# Substitutions in a minibinder against a DUF3307 protein

The target is a DUF3307 domain-containing protein from Nocardiopsis.

Target sequence: MTSHAFPAVFAAMTAAHHVGDYLLQNDHQAQHKMESWTANQAHVASYHLAQLAAIGLTSRALGLRLSPARLATGVAVSWVTHSVIDRRWPVRWWMTRTGSKGFYEAGGAPHVDQAMHHAALFASALIATSAPQDAR

Starting binder sequence: SPETEILRAFILKAFSGFESQAADLEAAIAAGKISDEEAERKRRHSSMLTALKRFVAYLFPDVL

Predicted starting complex, target first:
């Protein structure tokens, strides 16, 4: 599989991000994922079902043949980063350490949260669609 | 392959998260801890996730 799959997979993951965070997440998960690893992992699990469904559907519809190894790595990166970002302390830490404290106090945390999630999706999609590097 | 087994593990972990939530929901219903309206909403949500789980299994037949 080549890097030509990247835009398709990234688009799928971006759409599925909204499905997972806004359509599949229940009120309990949304309220408690920052303070409970049980609620956090329940949300992350449903989020990644949406991700896998979107990636799998896109791959079948467009004839993509993703490397299972690269897909597994991309999903692992997505799972870890989503779990940690949703604990919210990385967002608070970033904003208070980098001079964005005023923005944090003005209610900016959700915006930074989404930026971090999208950066993680970009990295995950890039990994998932990277060519196998067995060129030797 | 080890890489296919890693992907399988992630899919199965996602599945087990839903199974745990479903068991917790049924326990809460049996204990009378939630209203009938809340129970109905949570059952619908669980059914939707179960359908999504089955769809993912369909999409990745060589992994599962």
């Amino acid at each position: 599989m080549t890097s030509h799959a990247f835009p398709a997979v990234f688009a799928a993951m971006t759409a599925a991000h909204h499905v997972g965070d806004y359509l599949l997440q229940n009120d309990h998960q949304a309220q408690h994922k920052m303070e409970s690893w049980t609620a956090n992992q329940a949300h992350v699990a449903s989020y990644h079902l949406a991700q896998l469904a979107a990636i799998g559907l896109t791959s079948r519809a467009l004839g993509l043949r993703l490397s299972p190894a690269r897909l597994a790595t991309g999903v692992a990166v997505s799972w870890v980063t989503h779990s940690v970002i949703d604990r919210r302390w990385p967002v608070r830490w970033w904003m208070t350490r980098t001079g964005s404290k005023g923005f944090y106090e003005a209610g900016g945390a959700p915006h930074v949260d989404q930026a971090m999630h999208h950066a993680a999706l970009f990295a995950s999609a890039l990994i998932a669609t990277s060519a196998p590097q067995d060129a030797r | 392959s080890p890489e296919t087994e890693i992907l399988r593990a992630f899919i199965l972990k996602a599945f087990s998260g839903f199974e745990s939530q479903a068991a917790d929901l049924e326990a809460a219903i049996a204990a009378g801890k939630i209203s009938d309206e809340e129970a109905e909403r949570k059952r619908r949500h669980s059914s939707m996730l179960t359908a999504l789980k089955r769809f993912v299994a369909y999409l990745f037949p060589d992994v599962l």

All structures and effects here are computed, not measured, and come from comparing predicted interfaces.

## The binder's helices

What does M48L do in binder helix 2? The model cannot place the starting binder reliably, so M48 has no assignable contacts. Predicted binding is unchanged. The placement is still uncertain with leucine, and the starting binder remains the parent sequence.

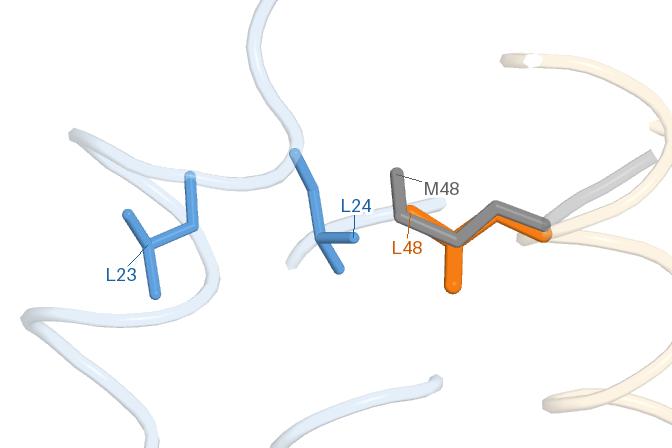
M48L near target L23 and L24, with the old side chain in gray, the new one in orange and target residues in blue. In every panel, a dashed line is a polar contact in that particular model; the description keeps to bonds found in a majority of the models.

How does L59Y, late in the same helix, fare? The partners of binder L59 are likewise unknown at this stage. The substitution is predicted to be harmful and is dropped. Neither structure is dependable enough to show why.

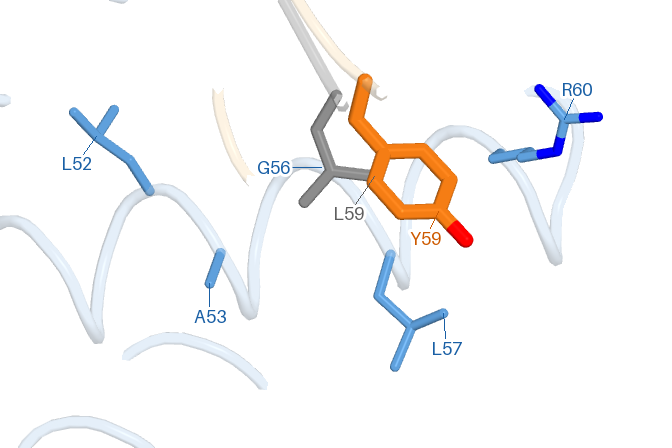
L59Y with target L52, A53, G56, L57 and R60.

What about Y58F, one position earlier? Binder Y58 has no trustworthy contacts either. Removing its hydroxyl is predicted to be harmless, but the binding mode stays unresolved and the substitution is not kept.

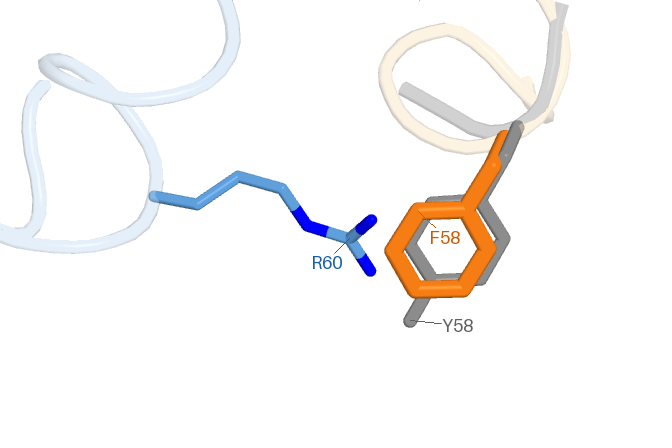
Y58F with target R60.

Does K13L, in binder helix 1, make a difference? It removes a positive charge whose surroundings on the target are unclear. By the model, this design is about as likely to bind as the parent sequence. It still lacks a definite placement, and lysine stays.

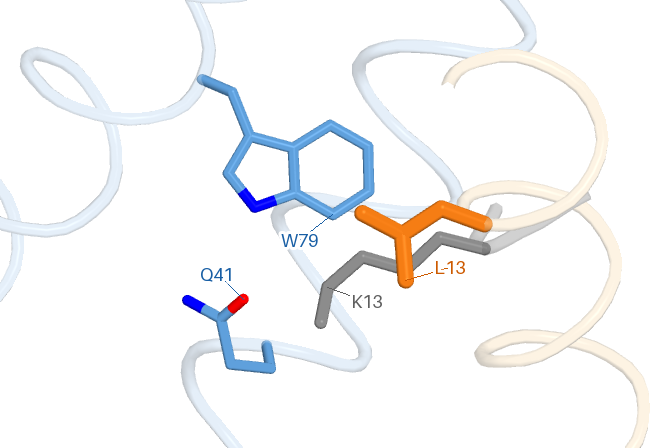
K13L with target Q41 and W79.

What happens with I6V, near the start of helix 1? What binder I6 touches cannot yet be said. Trimming it by one carbon leaves predicted binding unchanged. The complex remains ill-defined, and the parent sequence stands.

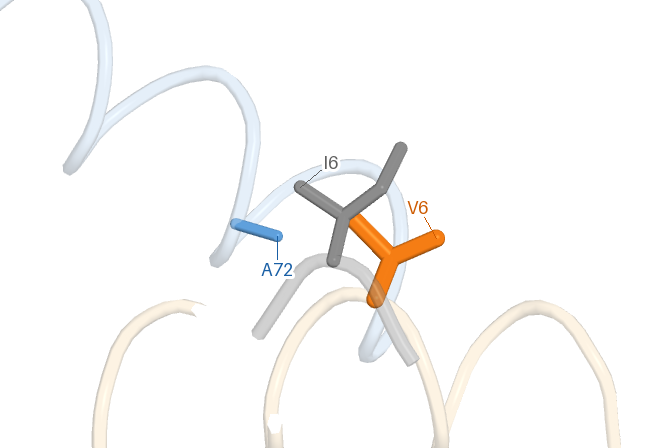
I6V with target A72.

And F18I, further along helix 1? The ring of binder F18 has no reliably modelled partner. This substitution is predicted to stabilize the complex and enters the parent sequence. The binder now has a credible placement, with I18 against target S46 and L49. A smaller aliphatic side chain may fit this helical surface more easily than a rigid ring.

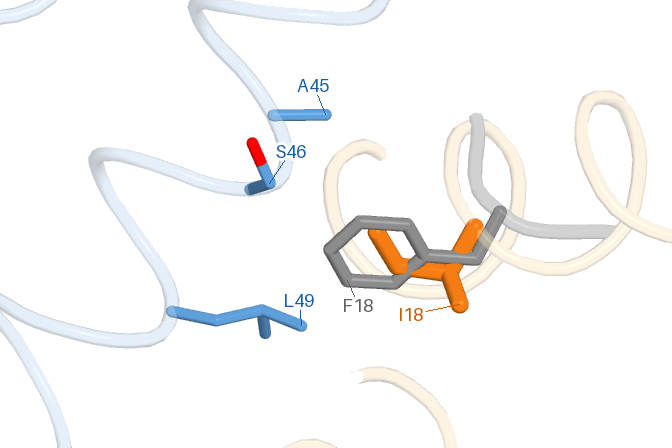
F18I with target A45, S46 and L49.

## Helix 1 and the C-terminal loop

What does L7K do to this new parent sequence? Binder L7, in helix 1, rests against target L71 and A72. Predicted binding is sharply reduced, so leucine stays. The model can no longer place the binder with confidence, probably because burying a charge against these nonpolar residues is costly.

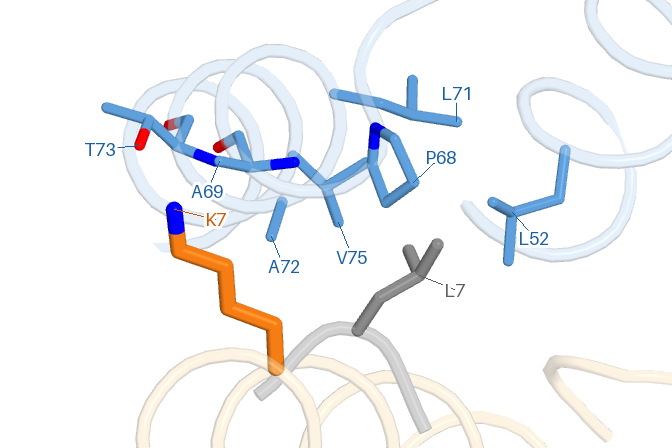
L7K laid onto the earlier design's pose, with target L52, P68, L71, A72 and V75.

How does F60I affect the loop after helix 2? Binder F60 lies against target L52 and G56. The design is far less likely to bind, by the model, and is discarded. Its placement becomes uncertain. Since glycine has no side chain, target G56 may leave a shallow hollow that a broad ring covers and isoleucine cannot.

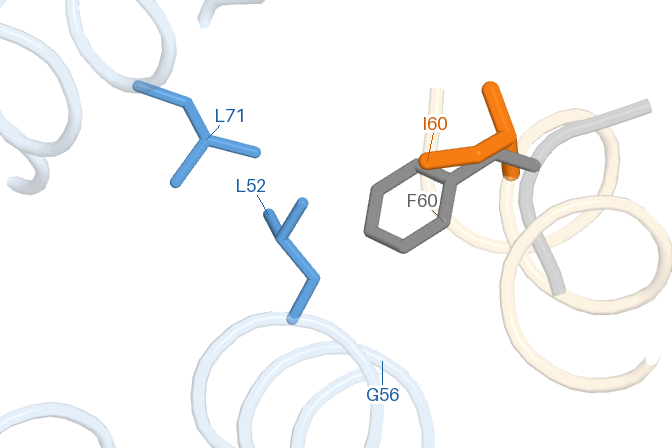
F60I with target L52, G56 and L71.

What comes of G17I in helix 1? Binder G17 only grazes target A45. Predicted binding is greatly improved, and G17I joins F18I in the parent sequence. Isoleucine reaches target Q41, A42, A45 and W79. Filling that space, and perhaps steadying the helix by replacing glycine, appears to outweigh losses elsewhere: binder I11 leaves target L52, binder K13 leaves target W79, and binder Q21 loses its hydrogen bond to target Q29.

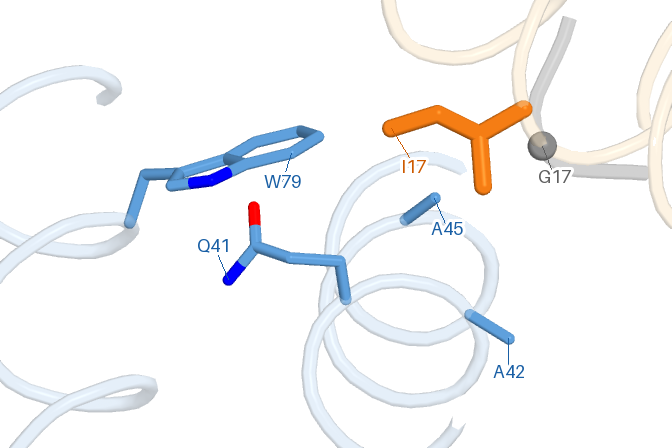
G17I with target Q41, A42, A45 and W79.

What does I6P do? In the current parent sequence, binder I6 sits against target A72. The substitution is predicted to be helpful and is carried forward. Proline itself hardly meets A72, but binder F10 gains contact with target H48 and L52, and binder I11 returns to target L52, while binder E3 loses its packing against target A69. Proline is often tolerated in a helix's first turn, and here it may shift how the helix sits. The earlier valine offers little comparison, since it was tried before the binder had a clear placement.

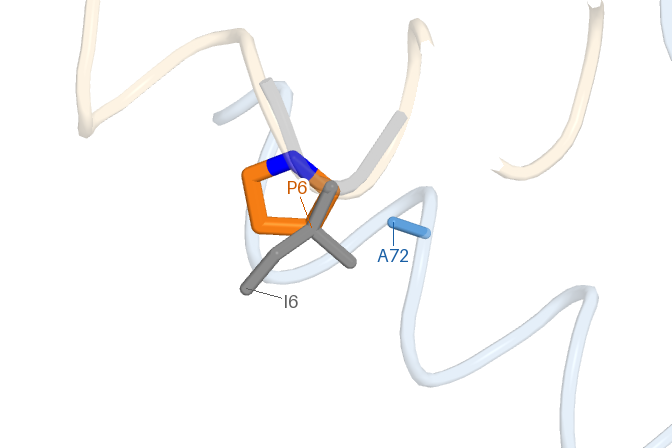
I6P with target A72.

How does the model respond to F10I? Binder F10, in helix 1, nestles among target H48, L52, V75, A76 and W79. Predicted binding is unchanged, and phenylalanine is retained. Isoleucine touches only target A72 and W79, and binder I11 loses target L52. The contacts do not explain why so little changes.

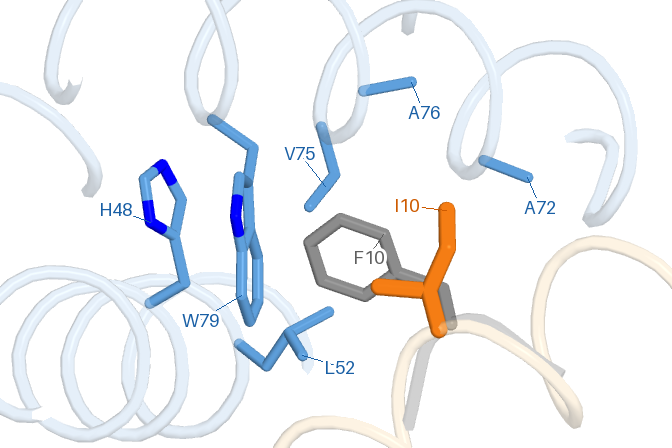
F10I with target H48, L52, A72, V75, A76 and W79.

What if I17Y puts a ring in helix 1? Binder I17 now contacts target Q41, A45 and W79. The exchange is predicted to be harmless, though it is not adopted. Tyrosine keeps the same partners, and binder I18 picks up target L49. This site seems to reward a sizeable side chain without demanding one shape.

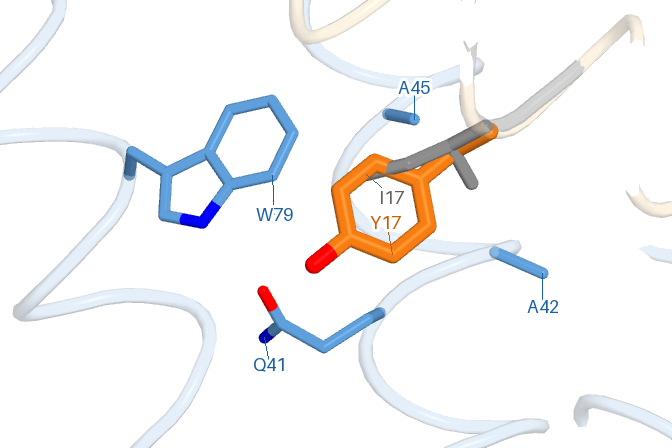
I17Y with target Q41, A42, A45 and W79.

## The loops at either end

What is the effect of F60W? Binder F60 still covers target L52 and G56. The design is neither more nor less likely to bind, by the model, so the parent sequence stands. Tryptophan hydrogen-bonds to the backbone of target L52 and lies against target I55, G56 and L71. Binder A14 gains target A45, while binder L59 loses target G56. Taken with F60I, this suggests that a broad aromatic surface is what matters here.

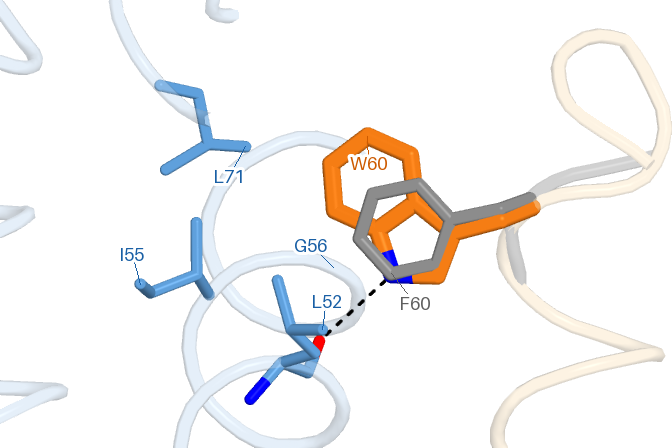
F60W with target L52, I55, G56 and L71.

Does E3R, a charge reversal in the N-terminal loop, matter? Binder E3 hydrogen-bonds to target S67, leans on target P68 and forms a backbone-to-backbone hydrogen bond with target A69. Predicted binding is about the same, and glutamate stays. Arginine merely brushes P68 and A69, while target L49 gains binder I18 and loses binder A14. The lost hydrogen bonds may be worth little because water can replace them.

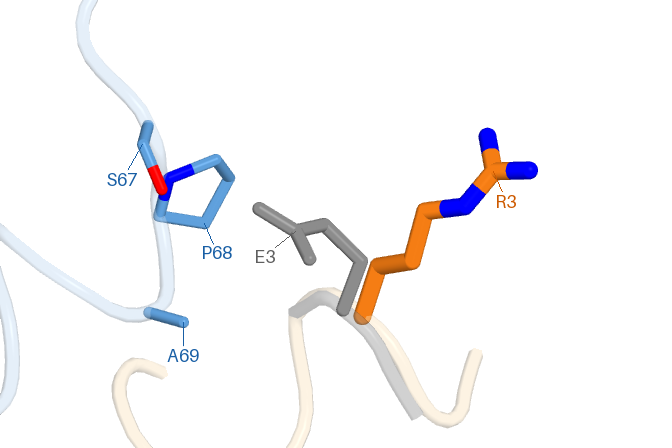
E3R with target S67, P68 and A69.

## Helix side chains facing the target

What about L7S in helix 1? Binder L7 is now tucked against target P68, L71 and A72. Serine is predicted to destabilize the complex severely and is rejected. It hydrogen-bonds to the backbone of target P68, but the leucine's packing is gone, and binder F10 loses target H48 and L52. With both lysine and serine so costly, the likely requirement is nonpolar bulk.

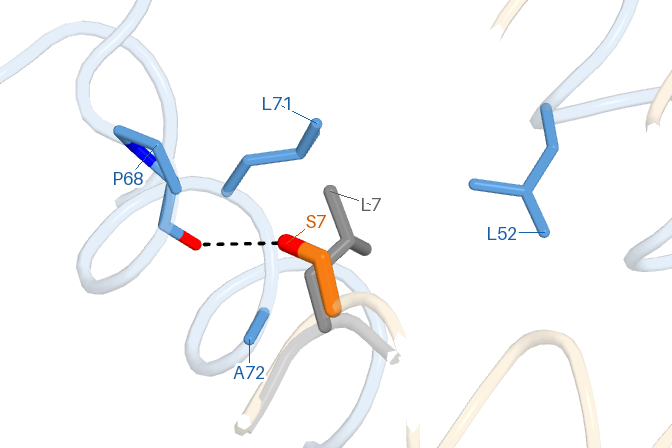
L7S with target L52, P68, L71 and A72.

How does F55V fare in helix 2? Binder F55 rests on target A53. The substitution is predicted to be harmless, but it is not taken up. Valine scarcely reaches A53, which suggests that the ring's contact contributes little.

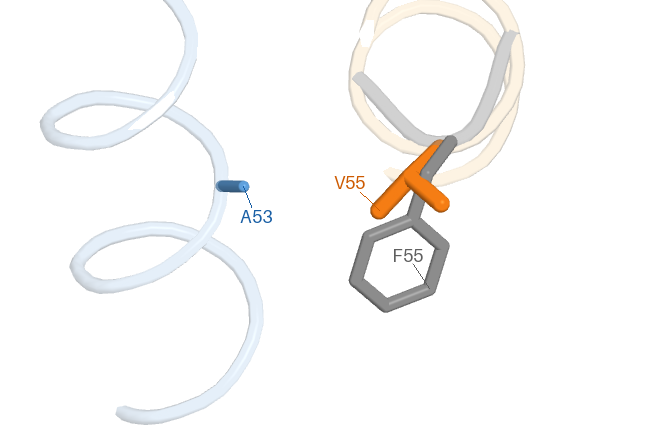
F55V with target A53.

Does the different branching of I18L change anything in helix 1? Binder I18 currently meets target A45 and S46. Predicted binding is unchanged, and isoleucine remains. Leucine keeps both partners, and binder A14 gains target A45. Either aliphatic shape appears to suit this site.

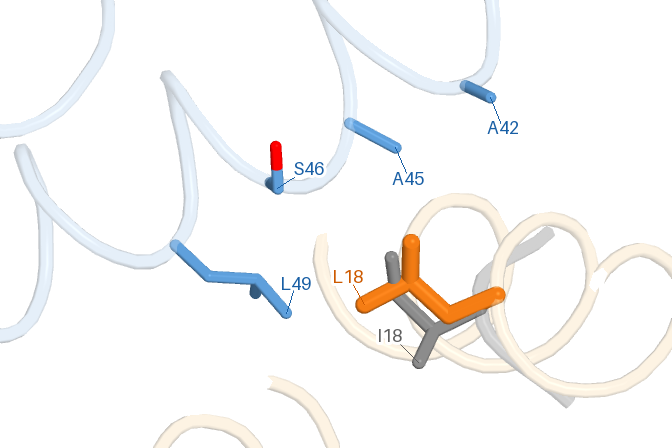
I18L with target A42, A45, S46 and L49.

## The whole interface

The best design overall is I6P+G17I+F18I. By the model, it is far more likely to bind than the starting sequence, and its interface is predicted with confidence.

Final binder sequence: SPETEPLRAFILKAFSIIESQAADLEAAIAAGKISDEEAERKRRHSSMLTALKRFVAYLFPDVL

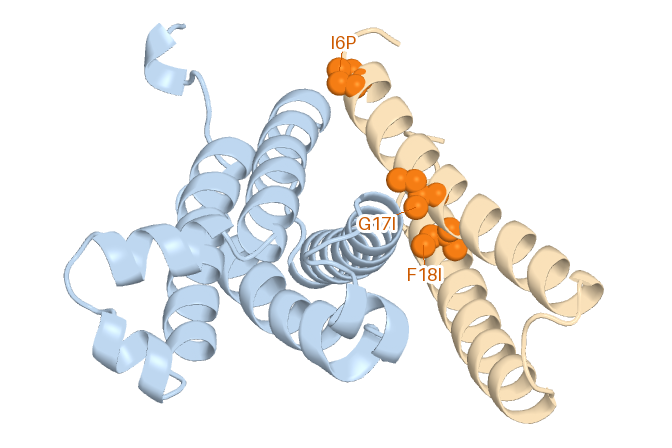
The final complex, with the target in pale blue, the binder in pale orange and the side chains of I6P+G17I+F18I as orange spheres.

What does this target want from a binder? The predictions favor a largely nonpolar face laid against its helices. The clearest preferences are leucine at binder position 7, against target P68, L71 and A72, and phenylalanine or tryptophan at position 60, over target G56. They also favor a substantial side chain at binder position 17, isoleucine or tyrosine, reaching target Q41, A45 and W79, with isoleucine or leucine at position 18 beside target A45 and S46. Proline at binder position 6 is favored too, probably indirectly.

In the final model, binder helix 2 adds L52, V56 and L59 along the target helix spanning L49 to R60, and binder H45 hydrogen-bonds to target N26 and the backbone of target L24. The value of these contacts is largely untested. Binder positions 3, 10 and 55 tolerate the substitutions tried despite losing contacts.

The predictions argue against lysine or serine at binder position 7, isoleucine at 60, glycine at 17 and phenylalanine at 18. Tyrosine at 59 is also disfavored, though it was tried only in a binder with no reliable placement.